# Side-chain changes in a nanobody against EutS

The site on EutS, a microcompartment shell protein from Escherichia coli, poses a mixed chemical problem. A helix, a strand edge and neighboring loops set hydrophobic side chains among charged groups and backbone hydrogen-bonding sites, so a binder must cover nonpolar surface without stranding polar atoms. All structures here are computational predictions, and the outcomes are calculated from their interfaces rather than measured.

Target sequence: MDKERIIQEFVPGKQVTLAHLIAHPGEELAKKIGVPDAGAIGIMTLTPGETAMIAGDLALKAADVHIGFLDRFSGALVIYGSVGAVEEALSQTVSGLGRLLNYTLCEMTKS

Starting nanobody: EVQLVESGGGLVQPGGSLTLSCAASGFTFPDRAMAWYRQAPGKKRELVAGILVTGSLDYMDSVKGRFTISRDNAKNSVYLQMNSLRAEDTAVYYCATNDGDSWLYNGDGYDLWGQGTLVTVSS

Structure prediction before any mutation:
Amino acid sequence: MDKERIIQEFVPGKQVTLAHLIAHPGEELAKKIGVPDAGAIGIMTLTPGETAMIAGDLALKAADVHIGFLDRFSGALVIYGSVGAVEEALSQTVSGLGRLLNYTLCEMTKS
Amino acid sequence: EVQLVESGGGLVQPGGSLTLSCAASGFTFPDRAMAWYRQAPGKKRELVAGILVTGSLDYMDSVKGRFTISRDNAKNSVYLQMNSLRAEDTAVYYCATNDGDSWLYNGDGYDLWGQGTLVTVSS
Repeated sequence: MDKERIIQEFVPGKQVTLAHLIAHPGEELAKKIGVPDAGAIGIMTLTPGETAMIAGDLALKAADVHIGFLDRFSGALVIYGSVGAVEEALSQTVSGLGRLLNYTLCEMTKS
Repeated sequence: EVQLVESGGGLVQPGGSLTLSCAASGFTFPDRAMAWYRQAPGKKRELVAGILVTGSLDYMDSVKGRFTISRDNAKNSVYLQMNSLRAEDTAVYYCATNDGDSWLYNGDGYDLWGQGTLVTVSS
């Protein structure tokens, strides 16, 4: 009976697939997303989905932001706060996932 | 069977303090996100404070510095220490959790809620 060896040189699927800041989203967009009208909304999607919990923790520790939505099934994280705070939280979270946990990163985008 | 029971509500003067308790029964508690919400008459239910599975805490700006959420896993309980109470804190307070480790600002994803405990801050 031959052993079939599966070689995994990295953890498959570890990545940040979206990191986006919406500056001054306005009342209507904030309501549709399900968060208070704030200076900014930050959106991340992550694989595997449970990374959303790690990302939420990193974001809360990095800046004065709040969690609007976090779901480990979809890997989605939405944060809100001032523009500077959301930008800092997203930046530090992406950096932390890359540096500490070897995630494949994406560029932060803004609108 | 499976339930959350809030206690500790009551009538208190402005500037006073109350400690709310939320006791869980019929399920394993330590691996869940827990949150306190409140609902004043005629208003939408709003988040007050939460504790994520990781232990991270999130407080709404209106209560930050005045309220403290904590968890005692040995007693299967979550607490909300409320200090410097104001008339605007008058509401029915609910604790909530879910199995899916989801966090929602508006609470729509939570699958288990207590019956609520009334806090009245009389001015």

Numbering is sequential along each chain and follows no antibody scheme. Residues belong to the binder unless marked as the target's. Each design modifies the running best, initially the starting nanobody.

## Design 1: glycine in place of Val53, alanine in place of Leu57, phenylalanine in place of Leu104

In CDR2, Val53 rests on target Met53 and Leu57 grazes target Leu60. In CDR3, Leu104 lies against target Phe69. Together, the changes make for a better predicted binder, which becomes the running best.

Gly53 and Ala57 make only marginal contact, while Phe104 meets target Phe69. Leu52 gains packing with target Ile67, and Thr54 a hydrogen bond to target Asp57. Aromatic pairing or a better-seated CDR2 may contribute, but no change is isolated.

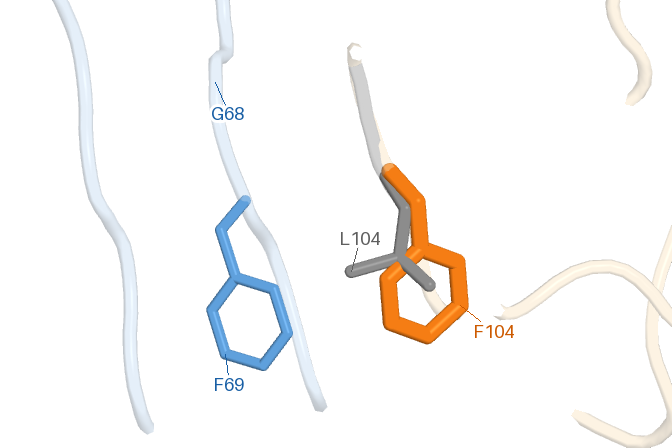
Phenylalanine (orange) in place of Leu104 (gray), with target Gly68 and Phe69 (blue). Only one of the repeated predictions is pictured each time, with dashes for its possible hydrogen bonds; the text goes by what most predictions agree on, which may be fewer bonds.

## Design 2: aspartate in place of Gly100

Gly100, in CDR3, only brushes target Arg72. The predicted effect is roughly neutral for binding, and the running best stands.

Asp100 hydrogen-bonds through its backbone to target Arg72 and touches target Phe73. These gains may be offset elsewhere, as Leu52 leaves target Ile67 and Asp61 approaches the like-charged target Asp64.

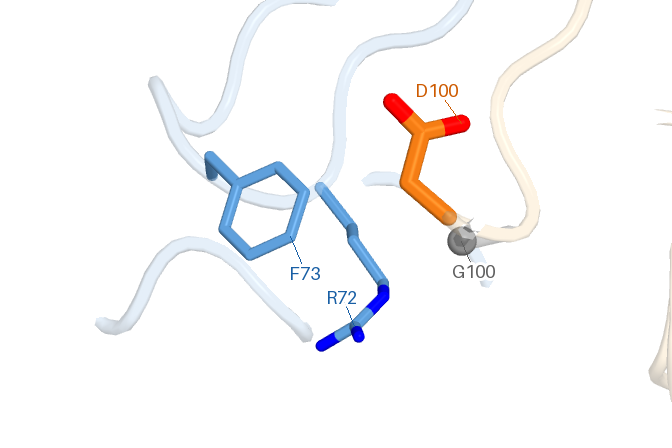
Aspartate in place of Gly100, with target Arg72 and Phe73.

## Design 3: isoleucine in place of Gly53, glutamine in place of Ser102, isoleucine in place of Trp103

Gly53 grazes target Met53, and Ser102 hydrogen-bonds to target Asp71. Trp103 covers target Ile67 and Leu70 and bonds to both backbones. Carrying these changes, the binder is predicted to be far weaker than the running best.

Ile53 and Gln102 add packing, but Ile103 loses the bond to target Ile67 and the packing against target Leu70. Thr54 also parts from target Asp57. The losses plausibly outweigh the gains.

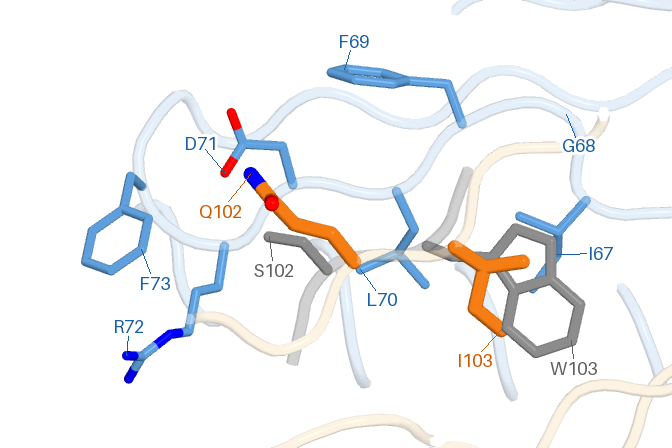
Isoleucine in place of Trp103 and glutamine in place of Ser102, with target Ile67 through Phe73.

## Design 4: threonine in place of Ser56

Ser56, in CDR2, hydrogen-bonds to Asp57 on the target helix. Threonine makes for a better predicted binder and is carried forward.

Thr56 keeps that bond and adds contact with target Leu60, while Ser102 gains a bond to the backbone of target Leu70. The extra methyl group probably supplies nonpolar contact without sacrificing the hydroxyl's role.

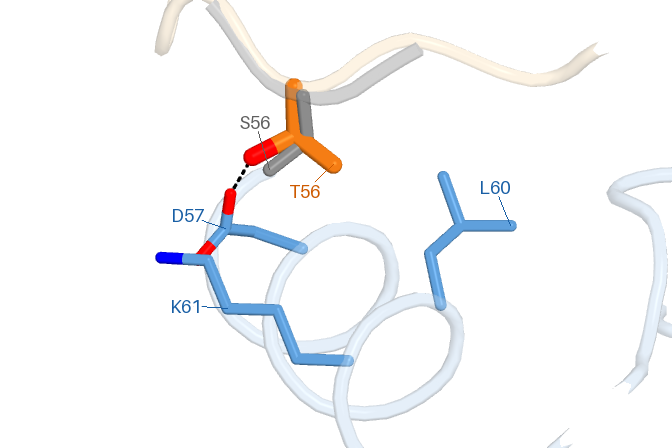
Threonine in place of Ser56, with target Asp57, Leu60 and Lys61.

## Design 5: valine in place of Thr54, isoleucine in place of Ala57, lysine in place of Tyr105

Thr54 touches target Met53 and bonds to target Asp57, and Ala57 grazes target Leu60. Tyr105, in CDR3, spans target Val35, Pro36, Gly68 and Tyr80. The computed effect is strongly unfavorable for binding.

Val54 lacks the hydroxyl for its bond, and Ile57 remains peripheral. Lys105 bonds to the backbone of target Gly34 but releases target Val35 and Pro36. Leu52 also loses packing, so several losses may share the cost.

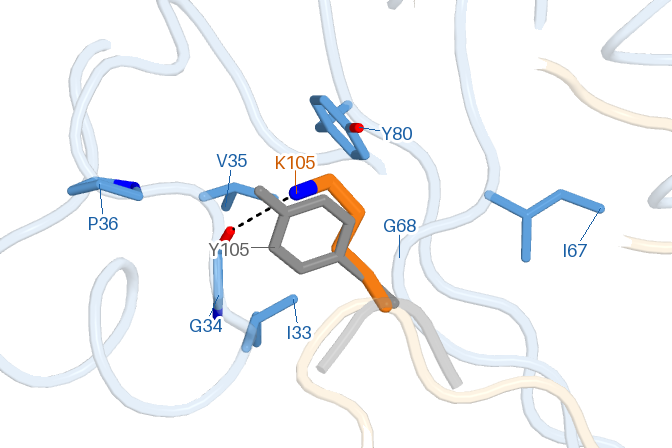
Lysine in place of Tyr105, with target Gly34, Val35, Pro36, Gly68 and Tyr80.

## Design 6: lysine in place of Thr54, leucine in place of Ser102, threonine in place of Asn106

Thr54 bonds to target Asp57 and Ser102 to the backbone of target Leu70, while Asn106 skims target Gly34. With these changes, the binder is expected to be much weaker than the running best.

The model finds no reliable placement, so contacts cannot explain the result. Removing the hydrogen-bonding hydroxyls is one possible cause.

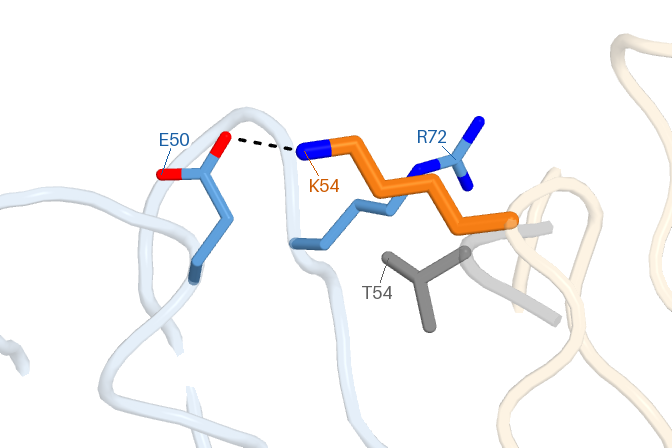
Lysine in place of Thr54, with target Glu50 and Arg72 and the previous binder overlaid on the new pose.

## Design 7: isoleucine in place of Ser102

Ser102 hydrogen-bonds to the target strand at Leu70. Isoleucine makes for an essentially unchanged binder in the prediction, and serine stays.

Ile102 lies against target Phe69 and Asp71, suggesting that packing can compensate for the lost bond.

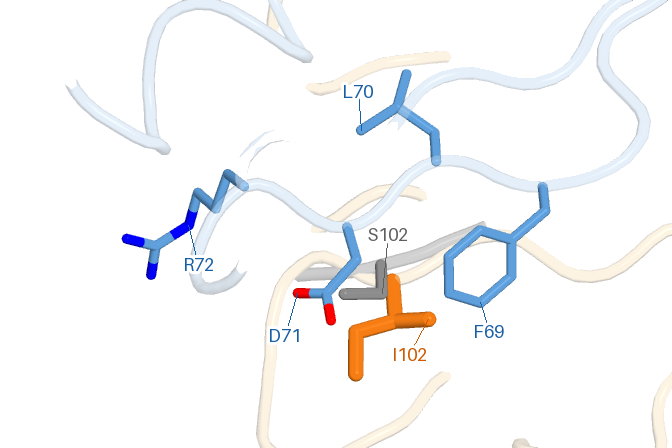
Isoleucine in place of Ser102, with target Phe69 through Arg72.

## Design 8: tyrosine in place of Trp103

Trp103 rests on target Ile67, bonds to its backbone, and pairs backbone to backbone with target Leu70. The predicted effect is favorable for binding, and this design becomes the running best.

Tyr103 retains the packing and backbone pairing but loses the bond to target Ile67. Leu52 now reaches target Leu70. The smaller ring may let the loops settle better, although the contacts do not establish this.

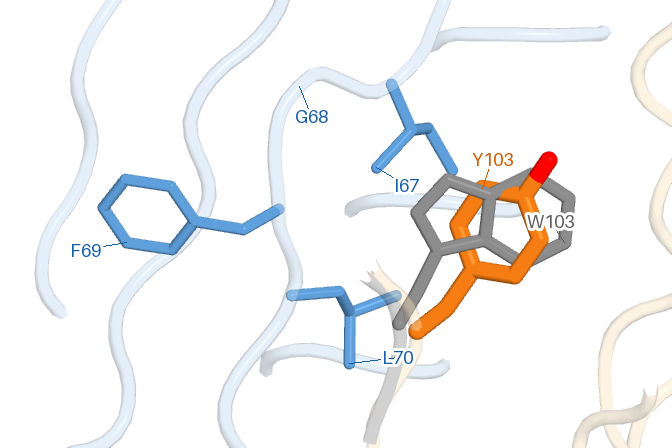
Tyrosine in place of Trp103, with target Ile67 through Leu70.

## Design 9: arginine in place of Thr56

Thr56 bonds to target Asp57 and touches target Leu60. Carrying arginine, the binder is predicted to be far weaker than the running best.

No dependable binding arrangement emerges, even though arginine could in principle pair with the aspartate. Its long, charged side chain may fit poorly here, but the cause is unresolved.

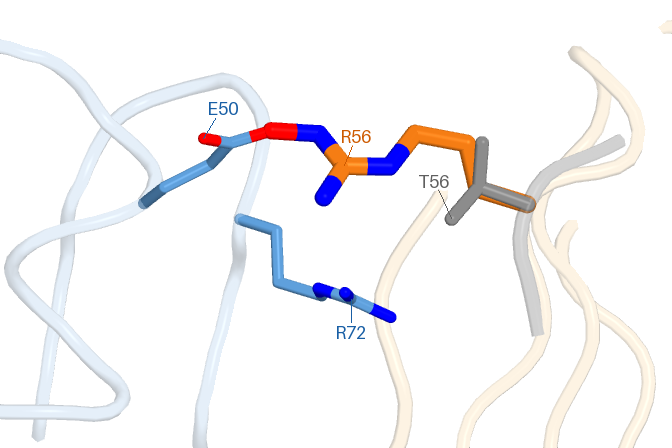
Arginine in place of Thr56, with target Glu50 and Arg72 and the previous binder overlaid on the new pose.

## Design 10: valine in place of Tyr105

Tyr105 bridges target Val35, Pro36 and Tyr80 while pairing with the backbone of target Gly68. Valine makes for a worse predicted binder.

Val105 keeps these contacts except that with target Tyr80, probably because it is too short. A new contact between Asp101 and target Met53 apparently fails to compensate.

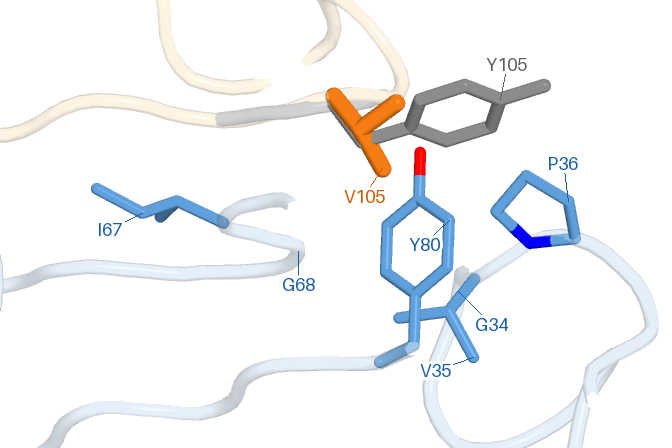
Valine in place of Tyr105, with target Val35, Pro36, Gly68 and Tyr80.

## Design 11: leucine in place of Tyr105

Tyr105 reaches from the target loop at Val35 to the target strand at Tyr80. The modelled effect of leucine is unfavorable for binding.

Leu105 keeps the backbone pairing and touches target Tyr80 but misses target Val35. Taken with valine, this suggests that covering the whole patch needs tyrosine's length and flat ring.

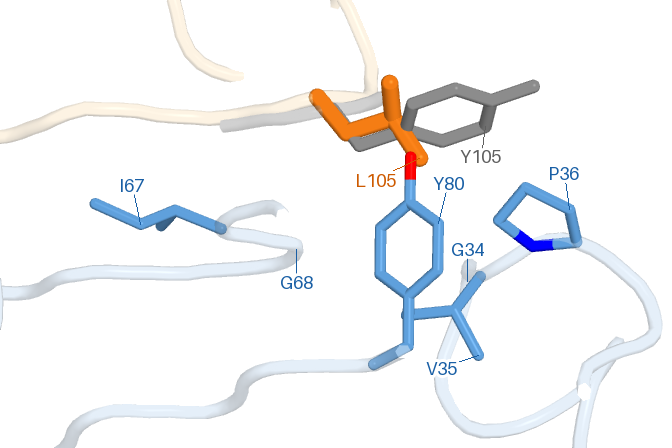
Leucine in place of Tyr105, with target Val35, Pro36, Gly68 and Tyr80.

## Design 12: tryptophan in place of Thr56

Thr56 engages target Asp57 and Leu60. Carrying tryptophan, the binder is predicted to be little different from the running best, which is retained.

The binder shifts, and Trp56 bonds to target Asp57 and the backbone of target Met53 while touching target Met53 and Leu70. Asp31 gains a salt bridge with target Arg72, but Leu52 loses much of its packing. Bulk thus seems tolerable here, through an exchange of contacts.

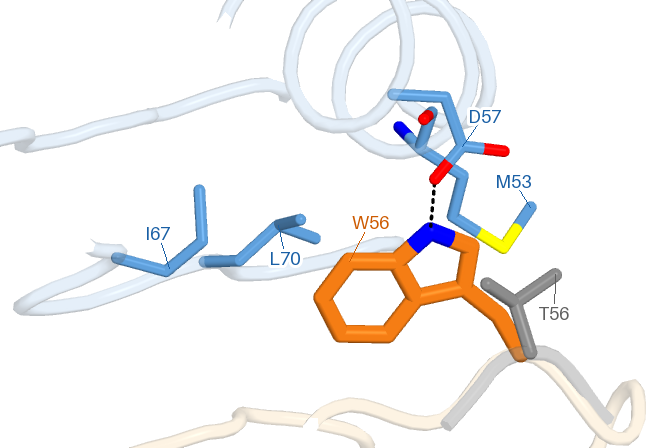
Tryptophan in place of Thr56, with target Met53, Asp57, Ile67 and Leu70 and the previous binder overlaid on the new pose.

## Design 13: alanine in place of Leu52, leucine in place of Thr54, histidine in place of Thr56

Leu52 nestles among target Met53, Asp57, Leu60, Ile67 and Leu70, and both threonines bond to target Asp57. The computed effect is strongly unfavorable for binding.

The binder cannot be placed with confidence. Shrinking the leucine while removing both hydroxyls plausibly undermines the hold of CDR2 on the helix.

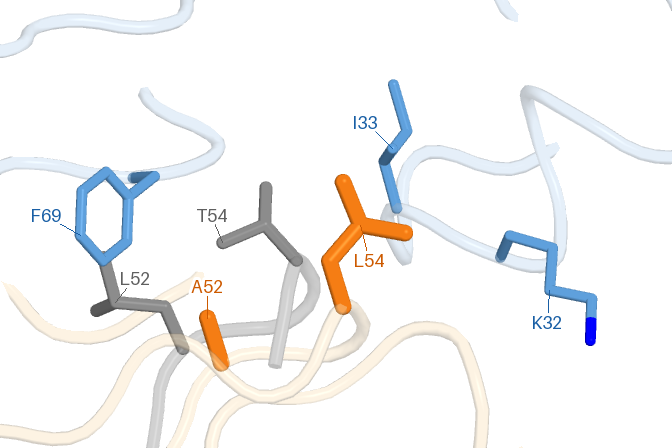
Alanine in place of Leu52 and leucine in place of Thr54, with target Lys32, Ile33 and Phe69 and the previous binder overlaid on the new pose.

## Design 14: asparagine in place of Leu52, tyrosine in place of Gly53, tyrosine in place of Asn106

Leu52 contacts both the target helix and strand, whereas Gly53 and Asn106 only skim target Met53 and Gly34, respectively. These changes make for a much worse predicted binder.

The modelled complex is too uncertain to interpret. A polar amide may suit the largely nonpolar patch poorly, or the added rings may crowd the interface.

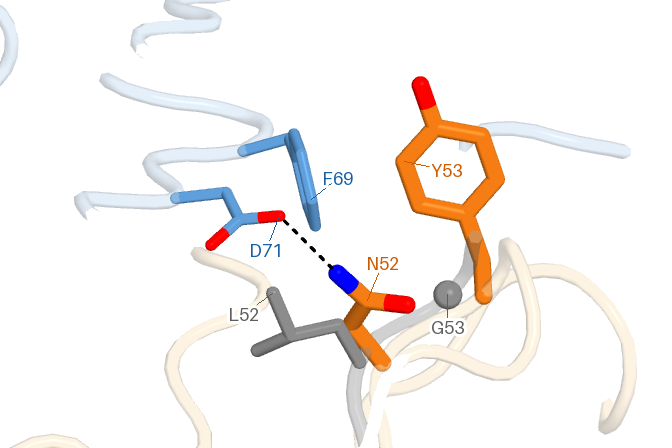
Asparagine in place of Leu52 and tyrosine in place of Gly53, with target Phe69 and Asp71 and the previous binder overlaid on the new pose.

## Design 15: asparagine in place of Asp58, tryptophan in place of Tyr103, leucine in place of Tyr105

Asp58, in CDR2, bonds to target His66 and the backbone of target Ile67. Tyr103 and Tyr105 pair with the target strand at Leu70 and Gly68. Carrying these changes, the binder is expected to be far weaker than the running best.

No trustworthy geometry results. Trp103 and Leu105 each fare worse than tyrosine in single comparisons, so the cost of Asn58 itself is unknown.

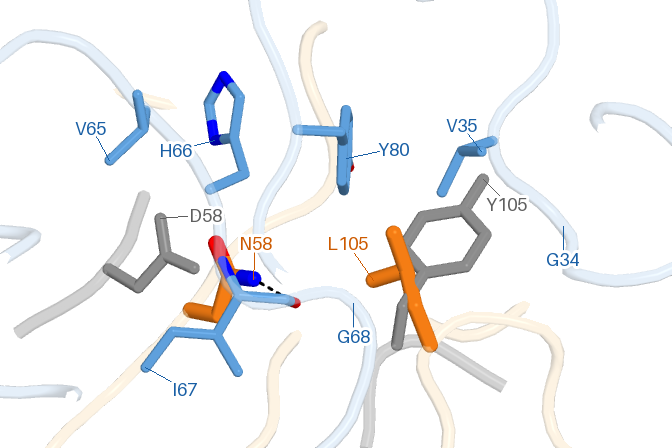
Leucine in place of Tyr105 and asparagine in place of Asp58, with target Val35, His66, Ile67, Gly68 and Tyr80.

## The resulting nanobody and the target's preferences

Design 8 is the best overall, with a confidently modelled interface and far better predicted binding than the start. It carries Gly53, Thr56, Ala57, Tyr103 and Phe104.

Final sequence: EVQLVESGGGLVQPGGSLTLSCAASGFTFPDRAMAWYRQAPGKKRELVAGILGTGTADYMDSVKGRFTISRDNAKNSVYLQMNSLRAEDTAVYYCATNDGDSYFYNGDGYDLWGQGTLVTVSS

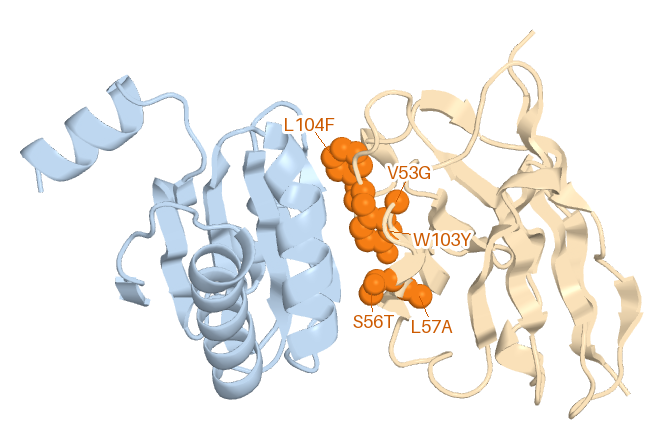
The final complex, with the target pale blue, the binder pale orange and side chains that differ from the start as orange spheres.

At the target helix, the predictions favor a hydrophobic Leu52 and small hydroxyl-bearing side chains at positions 54 and 56 that bond to target Asp57, with threonine preferred to serine at 56. Nearby, Asp58 and framework Asp61 bond to target His66, and Lys64 forms a salt bridge with target Asp64. Among these positions, only 56 is tested alone.

Along the target strand, the predictions favor an aromatic CDR3 stretch: Tyr103 against target Ile67, Phe104 against target Phe69, and Tyr105 spanning target Val35 and Tyr80, with both tyrosines pairing to the strand backbone. Aspartate at 100 and isoleucine at 102 are tolerated without clear gain. The predictions argue against arginine at 56, aliphatic replacements for Tyr105, and combined changes that strip away the packing of Leu52 or the hydrogen bonds to target Asp57.